The nanobody studied here covers a patch of helices and adjoining loops on SixA, a phosphohistidine phosphatase from Bacteroidota, where aromatic and aliphatic side chains lie among charged ones. All structures and outcomes below are computed by a structural model and, though plausible, have not been verified by experiment.

Target sequence: MTKHFFLIRHAQAETSSPMSKDFERMLTPTGMAEAMKMGERLLQLDVRPSLIVTSPAMRCADTAQLLAERMGYDTNAIRQEPDLYEASVRSLLSVINGLEESHERVMLVGHNPAATYLAEFLTRAEIGSLPTGGTVYMTFEGQKWAEVTGQSAKLVWFEYPDKATDAE

Starting nanobody: QVQLVESGGGLVQPGGSLRLSCVASGFTVRSYSMNWFRQAPGKEREFVAGVIPNEDLTYYADSVKGRFTVSRDDAKNTVYLQMNSLKPEDTGVYYCKRRDDKTGQSLWGQGTQVTVSS

Predicted complex (target, then binder):
Amino acid sequence: MTKHFFLIRHAQAETSSPMSKDFERMLTPTGMAEAMKMGERLLQLDVRPSLIVTSPAMRCADTAQLLAERMGYDTNAIRQEPDLYEASVRSLLSVINGLEESHERVMLVGHNPAATYLAEFLTRAEIGSLPTGGTVYMTFEGQKWAEVTGQSAKLVWFEYPDKATDAE
Amino acid sequence: QVQLVESGGGLVQPGGSLRLSCVASGFTVRSYSMNWFRQAPGKEREFVAGVIPNEDLTYYADSVKGRFTVSRDDAKNTVYLQMNSLKPEDTGVYYCKRRDDKTGQSLWGQGTQVTVSS
Repeated sequence: MTKHFFLIRHAQAETSSPMSKDFERMLTPTGMAEAMKMGERLLQLDVRPSLIVTSPAMRCADTAQLLAERMGYDTNAIRQEPDLYEASVRSLLSVINGLEESHERVMLVGHNPAATYLAEFLTRAEIGSLPTGGTVYMTFEGQKWAEVTGQSAKLVWFEYPDKATDAE
Repeated sequence: QVQLVESGGGLVQPGGSLRLSCVASGFTVRSYSMNWFRQAPGKEREFVAGVIPNEDLTYYADSVKGRFTVSRDDAKNTVYLQMNSLKPEDTGVYYCKRRDDKTGQSLWGQGTQVTVSS
């Protein structure tokens, strides 16, 4: 039994300011374009999640919605998970370990730097820095979600909005 | 001035142990992803071990898992690689690397030679 995990950093968002709430930072016009481009690319790569889980921060929730719309995923079925906001790698692992076994293809939309660190921790691959809208696809063989731990994933691919493709 | 200086390499017999040190200057090691890589003669540089910033989570290449331990001493601003049960295949130059999670840029040390031979 293979589990399929798609880990996404939210698309470009407004910069922080001392007088604004971080939770409410919105996607920039560039970020919306990134999310739409990635949604198209994920559709072309046959990414078919049975569950999309997102941080409830506006930049993550909006990224998840744009991706879901492009992939034909019911946006009302997107799960918001408060534990993904400002999460450590350990907190991200805890969310993964709590996923239902009925979901074999899960997409998670979260924040850097923890998303980058989680990808490297699970796959041992050198990711560098996950760009905004970037997606890491990995698999777990013969494992329950509750058993996912460091070094247990196989990296399949890494895609991001500005990755050079031949489509231009 | 930002730099990494590795030390602790040397010649050791198979089955022996070595402890490498990577002393950082100009930044706090706890705040960055810190990795060890190695390069054998005529081969490409390969990942060995890593430690997650601000957490005590570590991860390893399959070839060293169970034999090597990476750790961080925040007071000394130093990353260690404890290498046990050394094999001739572990021979190479060991590099410490810092990754900047905002830019993706890597800072490398100069390396320290480890030779496992009878």

Residues are numbered sequentially along each chain, not by an antibody scheme. At the start, the binder's CDR2 lies against target V89, R90, Y117 and F121, while its CDR3 reaches target P113, Y117, E120, E126, G128 and S129. Each mutant is built from, and compared with, the best design so far, called the incumbent.

With S33->H, I52->K and R99->K, the binder is predicted to grip the target far worse. The mutant has no reliable bound pose, so only the old contacts are informative. I52 in CDR2 rests on target Y117 and F121, and lysine would bring a charge to these rings. R99 in CDR3 forms a salt bridge with target E120 and a hydrogen bond to the backbone of target G128, an arrangement that lysine may not reproduce despite its charge. S33 in CDR1 only grazes the target.

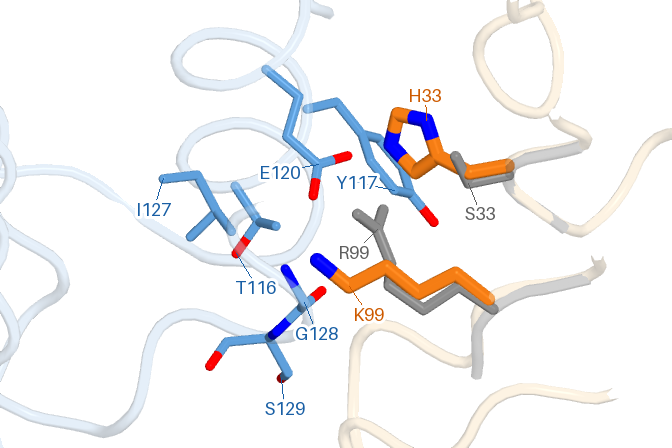
R99->K and S33->H, laid onto the incumbent's pose near target Y117, E120 and G128, with old side chains in gray, new ones in orange and target residues in blue. These views use one predicted model apiece and draw its polar contacts as dashes; a bond that most other predictions lack is treated as absent in the text.

The mutant carrying L57->P, D101->Q and S106->A is classified as strongly affinity-reducing in the prediction. Its placement on the target is uncertain. In the incumbent, L57 in CDR2 contacts target V89, R90 and F121; proline would shorten that reach and constrain the backbone. D101 in CDR3 lies against target P113 and Y117 and hydrogen-bonds to the latter, whereas S106, also in CDR3, scarcely meets target E126. The three effects cannot be separated.

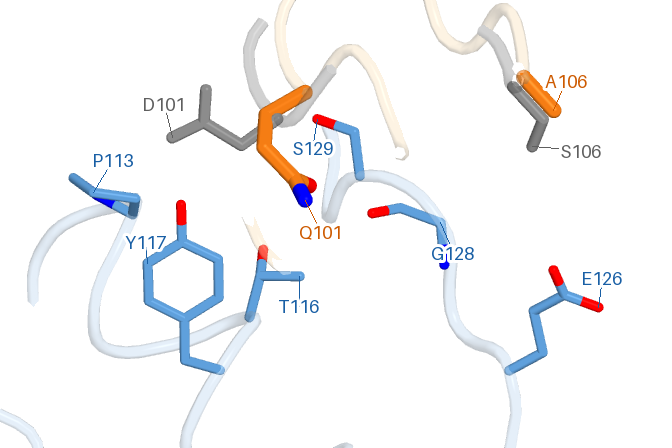
D101->Q and S106->A, laid onto the incumbent's pose near target P113, Y117 and E126.

As a result of S31->H and E55->D, predicted affinity decreases. No dependable pose emerges. E55 in CDR2 hydrogen-bonds to the backbone of target V89 and R90, which aspartate, one methylene shorter, may fail to reach. S31 in CDR1 only brushes target Y117. The starting design remains the incumbent.

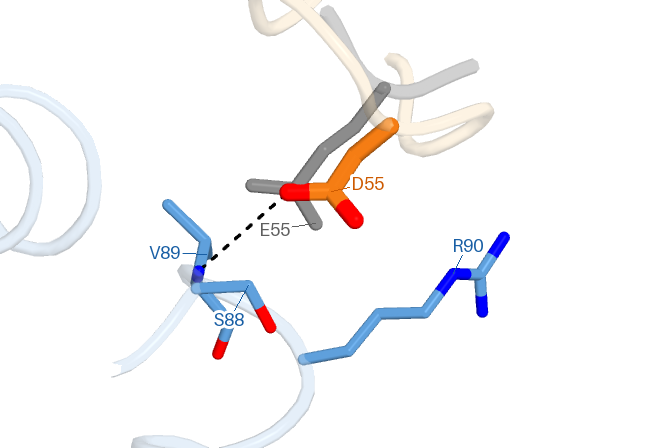
E55->D beside target S88, V89 and R90.

When P53->N, D101->W and G104->N are applied, modelled contact with the target weakens sharply. The model cannot dock this mutant with confidence. P53 in CDR2 lies on target Y117, and asparagine gives up both its nonpolar ring and its rigidity. Tryptophan may be too bulky for the space D101 occupies by target P113 and Y117, and G104 in CDR3, at the fringe of target G128 and S129, loses its flexibility.

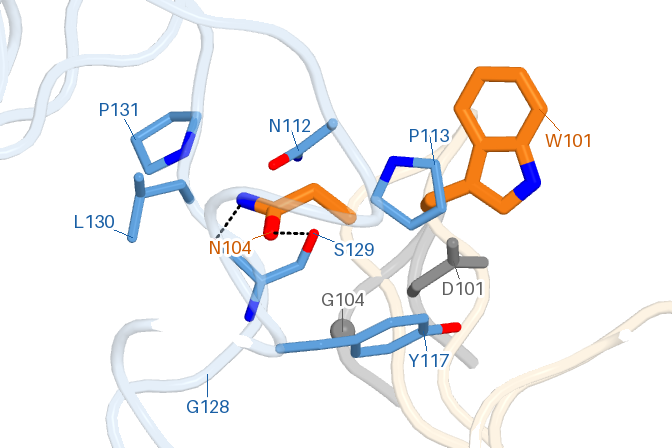
D101->W and G104->N near target P113, Y117, G128 and S129.

With I52->F, P53->M and S106->H, the binder is expected to hold the target much less well. Again the bound position is unresolved. Binder residues 52 and 53 both sit against target Y117, so enlarging them together may crowd that ring despite preserving their hydrophobic character. The effect of histidine at the peripheral position 106 is unknown.

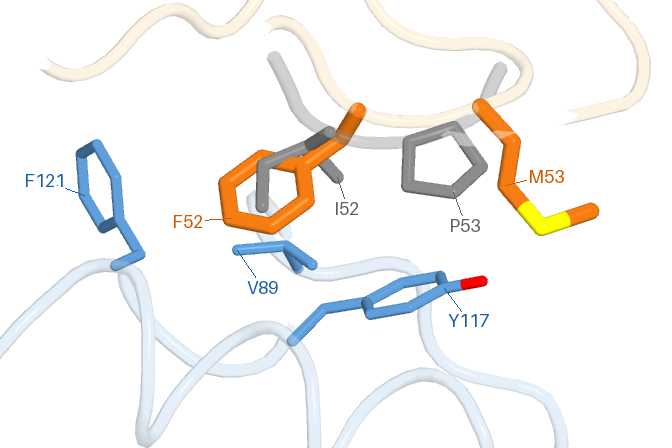
I52->F and P53->M near target V89, Y117 and F121.

The mutant with S33->M, E55->D and D101->I is predicted to be affinity-enhancing. M33 packs against target Y117, which serine only grazed. I101 gives up the hydrogen bond to that tyrosine but lies against target P113, T116, Y117 and S129 and keeps its backbone hydrogen bond to S129, suggesting that this area suits nonpolar side chains. D55 trades the bonds to the target backbone for a salt bridge with target R90; since it also appears in an earlier, weaker mutant, its value may depend on context. Elsewhere, the backbone of binder Y60 gains a hydrogen bond to target Q151, while Y59 stops packing on target E120 and R99 on target G128. All three substitutions enter the incumbent, in which R99 bridges target E120 and E126.

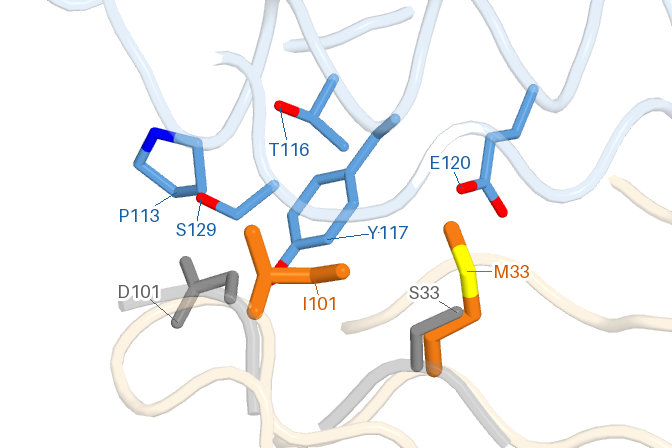
D101->I and S33->M near target P113, T116, Y117 and S129.

As a result of P53->I, D56->E and R99->N, computed affinity falls steeply. No trustworthy pose is found. Asparagine is short and neutral and cannot replace the salt bridges of R99 to target E120 and E126. Isoleucine may also disturb the CDR2 turn where P53 meets target Y117. D56, in the same loop, makes only marginal contact with target R90.

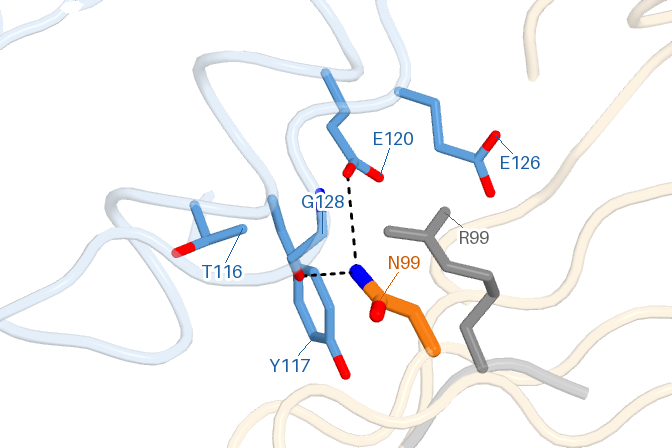
R99->N near target E120, E126 and G128.

When K97->I, R99->L and I101->V are applied, contact with the target should weaken greatly. Here the modelled complex shows what is lost. K97 in CDR3 forms a salt bridge with target E126, but I97 makes no lasting contact, and L99 merely brushes target E120. V101 retains most of the packing of isoleucine, along with the backbone hydrogen bond to target S129. Loss of the positive charges facing the target's glutamates is therefore the likeliest cause.

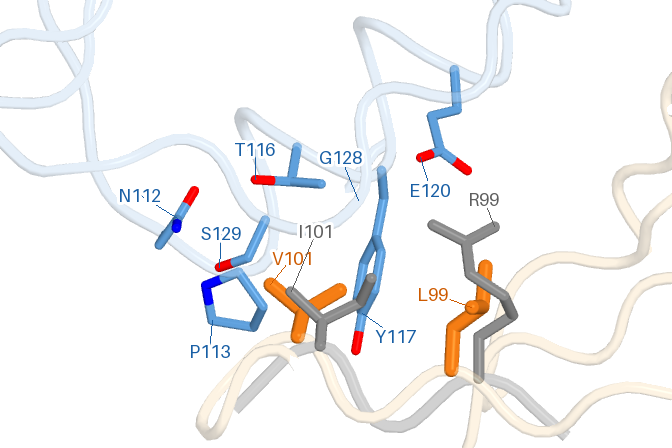
I101->V and R99->L near target P113, T116, Y117 and E120.

With S31->H, N54->G and L57->F, the binder is predicted to grip the target better. F57 keeps the contacts of leucine with target V89, R90 and F121 and extends to target L93, plausibly covering this largely hydrophobic patch more fully. H31 only skims target Y117, and position 54 in CDR2 has no steady contact before or after. Binder D55 gains a hydrogen bond to target S88, and framework F47 packs against target Q151. In exchange, binder Y59 and D62 lose their contacts with target R124, and Y60 its bond to target Q151. No substitution is tested alone, and all three are carried forward.

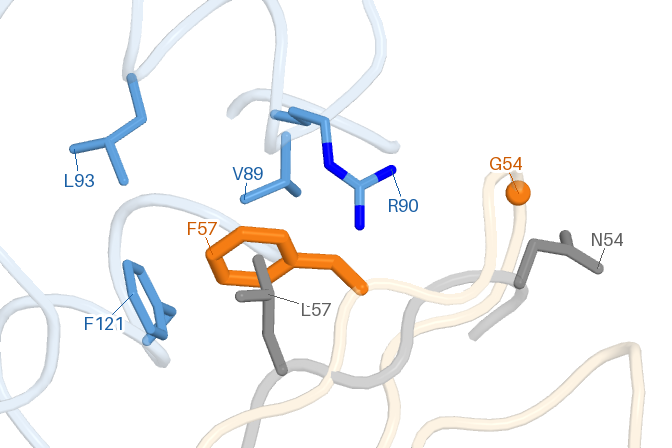
L57->F and N54->G, shown with target V89, R90, L93 and F121.

The mutant combining H31->S, Y32->N and D55->E is classified by the model as affinity-reducing. D55 hydrogen-bonds to target S88 and pairs with target R90. The longer E55 still touches S88 but bonds to the backbone of target V89 instead, losing the salt bridge, and binder M33 comes away from target Y117. Positions 31 and 32 in CDR1 make little or no contact in either form, so the change at 55 is the more probable cause.

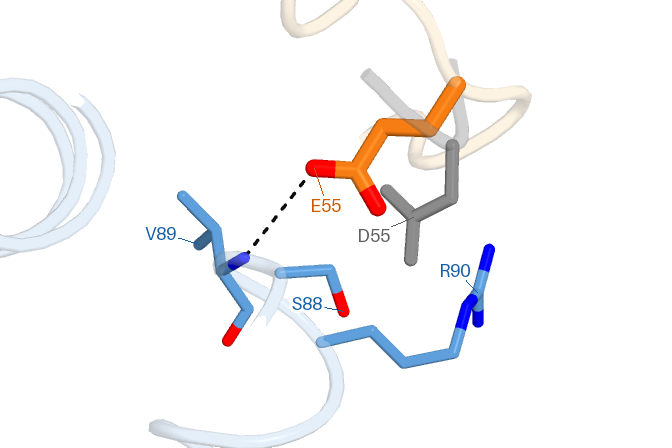
D55->E beside target S88, V89 and R90.

As a result of R30->S and Y32->N, predicted affinity increases. Neither CDR1 position touches the target steadily before or after, so the contacts do not explain the gain. This mutant becomes the incumbent. In its model, binder S106 hydrogen-bonds to target E126.

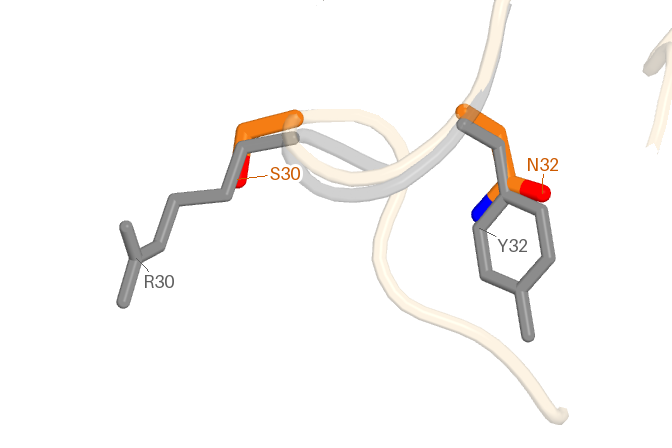
R30->S and Y32->N, with no target residue close enough to be drawn.

When R99->M, I101->W and S106->G are applied, the interaction is expected to weaken severely. The mutant lacks a credible pose. Methionine has much of the length of arginine but no charge for target E120 and E126, and glycine removes the hydroxyl that bonds to E126. Tryptophan may again overfill the space by target T116 and Y117, where I101 fits.

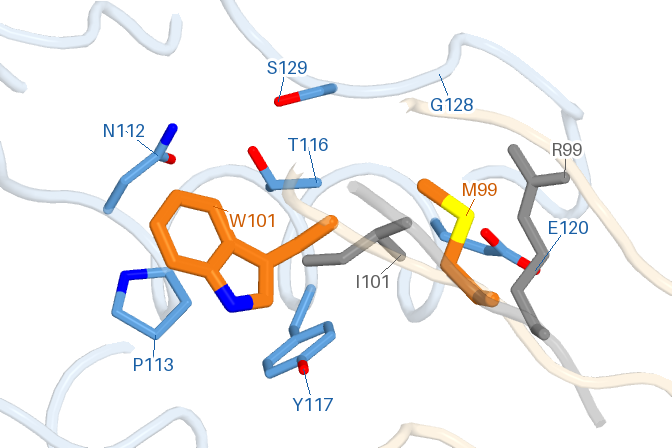
I101->W and R99->M near target T116, Y117, E120 and S129.

With I52->L and R99->N, the modelled grip on the target is far poorer. The binder's position cannot be established. Asparagine again removes the salt bridges to target E120 and E126, which may be enough to account for the result. Whether leucine could take the place of I52 among target V89, Y117 and F121 remains open.

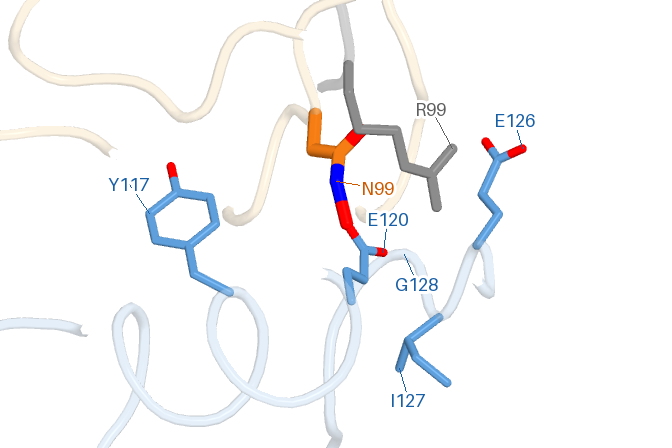
R99->N near target E120, E126 and I127.

The mutant bearing I52->F and Y59->M is predicted to be strongly affinity-reducing. F52 touches the same target residues as isoleucine: V89, Y117 and F121. However, M59 in CDR2 meets target T149 instead of target F121, and binder F57 also loses contact with F121. The packing around that ring appears to be disrupted, whether by added bulk at 52, loss of the tyrosine at 59, or both.

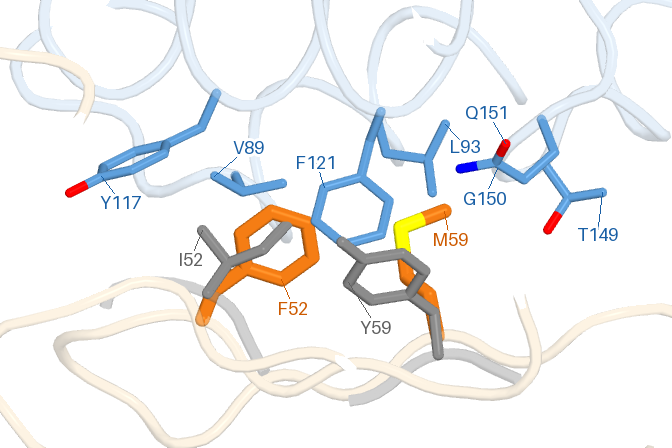
I52->F and Y59->M near target V89, Y117, F121 and T149.

As a result of D55->E, R99->H and S106->T, expected affinity drops substantially. The model settles on no firm pose. Histidine is shorter than arginine and mostly uncharged, making it a poor partner for target E120 and E126. Glutamate at 55 may again forfeit the salt bridge to target R90, and threonine adds a methyl group beside the hydroxyl that bonds to target E126.

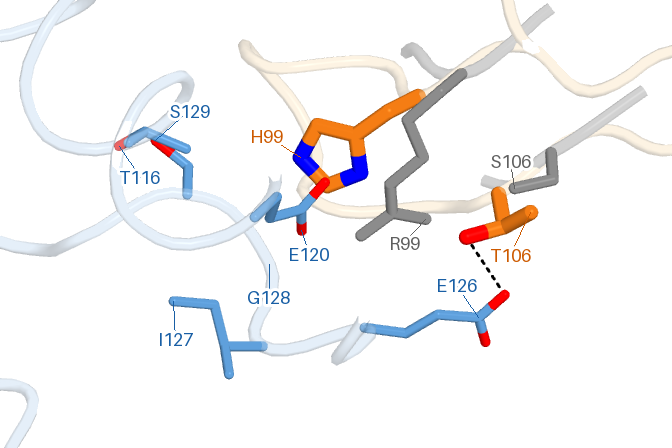
R99->H and S106->T near target E120, E126 and G128.

When I52->M, F57->E and S106->R are applied, contact with the target should become much weaker. No well-defined complex results. Glutamate replaces the ring that covers target V89, L93 and F121 with a charge, a probable cost even with target R90 nearby. Methionine alters the adjacent packing at 52, and arginine at 106, although complementary to target E126, does not rescue the combination.

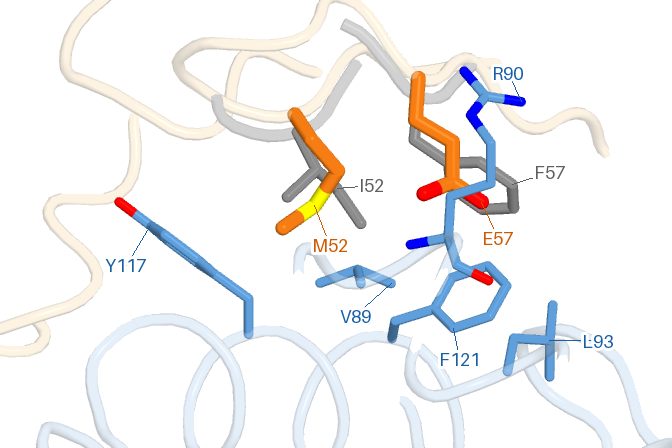
F57->E and I52->M, laid onto the incumbent's pose near target V89, R90, L93 and F121.

The best design overall is the incumbent established by R30->S and Y32->N, which also carries S31->H, S33->M, N54->G, E55->D, L57->F and D101->I. It is predicted to bind far better than the starting design, with moderate confidence in the modelled interface.

Final nanobody: QVQLVESGGGLVQPGGSLRLSCVASGFTVSHNMMNWFRQAPGKEREFVAGVIPGDDFTYYADSVKGRFTVSRDDAKNTVYLQMNSLKPEDTGVYYCKRRDIKTGQSLWGQGTQVTVSS

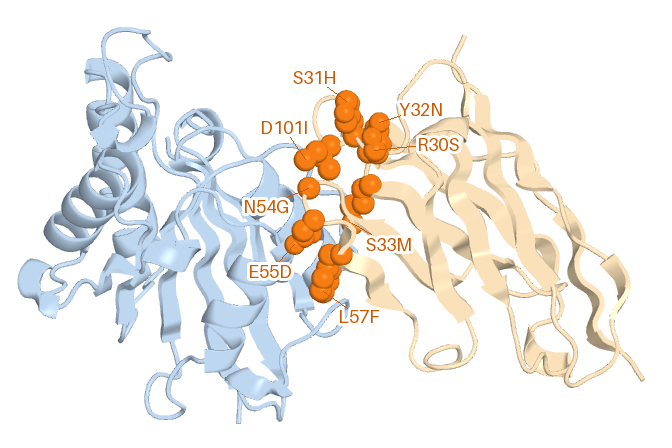
The whole final complex, with the target in pale blue, the binder in pale orange and the side chains that differ from the start as orange spheres.

On this target, the predictions favor a hydrophobic center flanked by complementary charges. Binder M33, I52, P53 and I101 surround target Y117, with the backbone of 101 bonded to target S129. Aromatic side chains at binder 57 and 59 cover target F121, and F57 also reaches target V89 and L93. On one flank, a short acid at 55 pairs with target R90 and S88. On the other, K97 and R99 supply positive charge to target E126, with R99 also bridging to target E120 and the small hydroxyl of S106 bonding to E126.

The predictions disfavor replacing R99, even with lysine, and replacing I52, P53 or S106, since every mutant that does so fares far worse. They also argue against tryptophan at 101, proline or glutamate at 57, and lengthening D55 once it pairs with target R90. Because substitutions are always tested in groups, these preferences are inferences from recurring patterns and modelled contacts.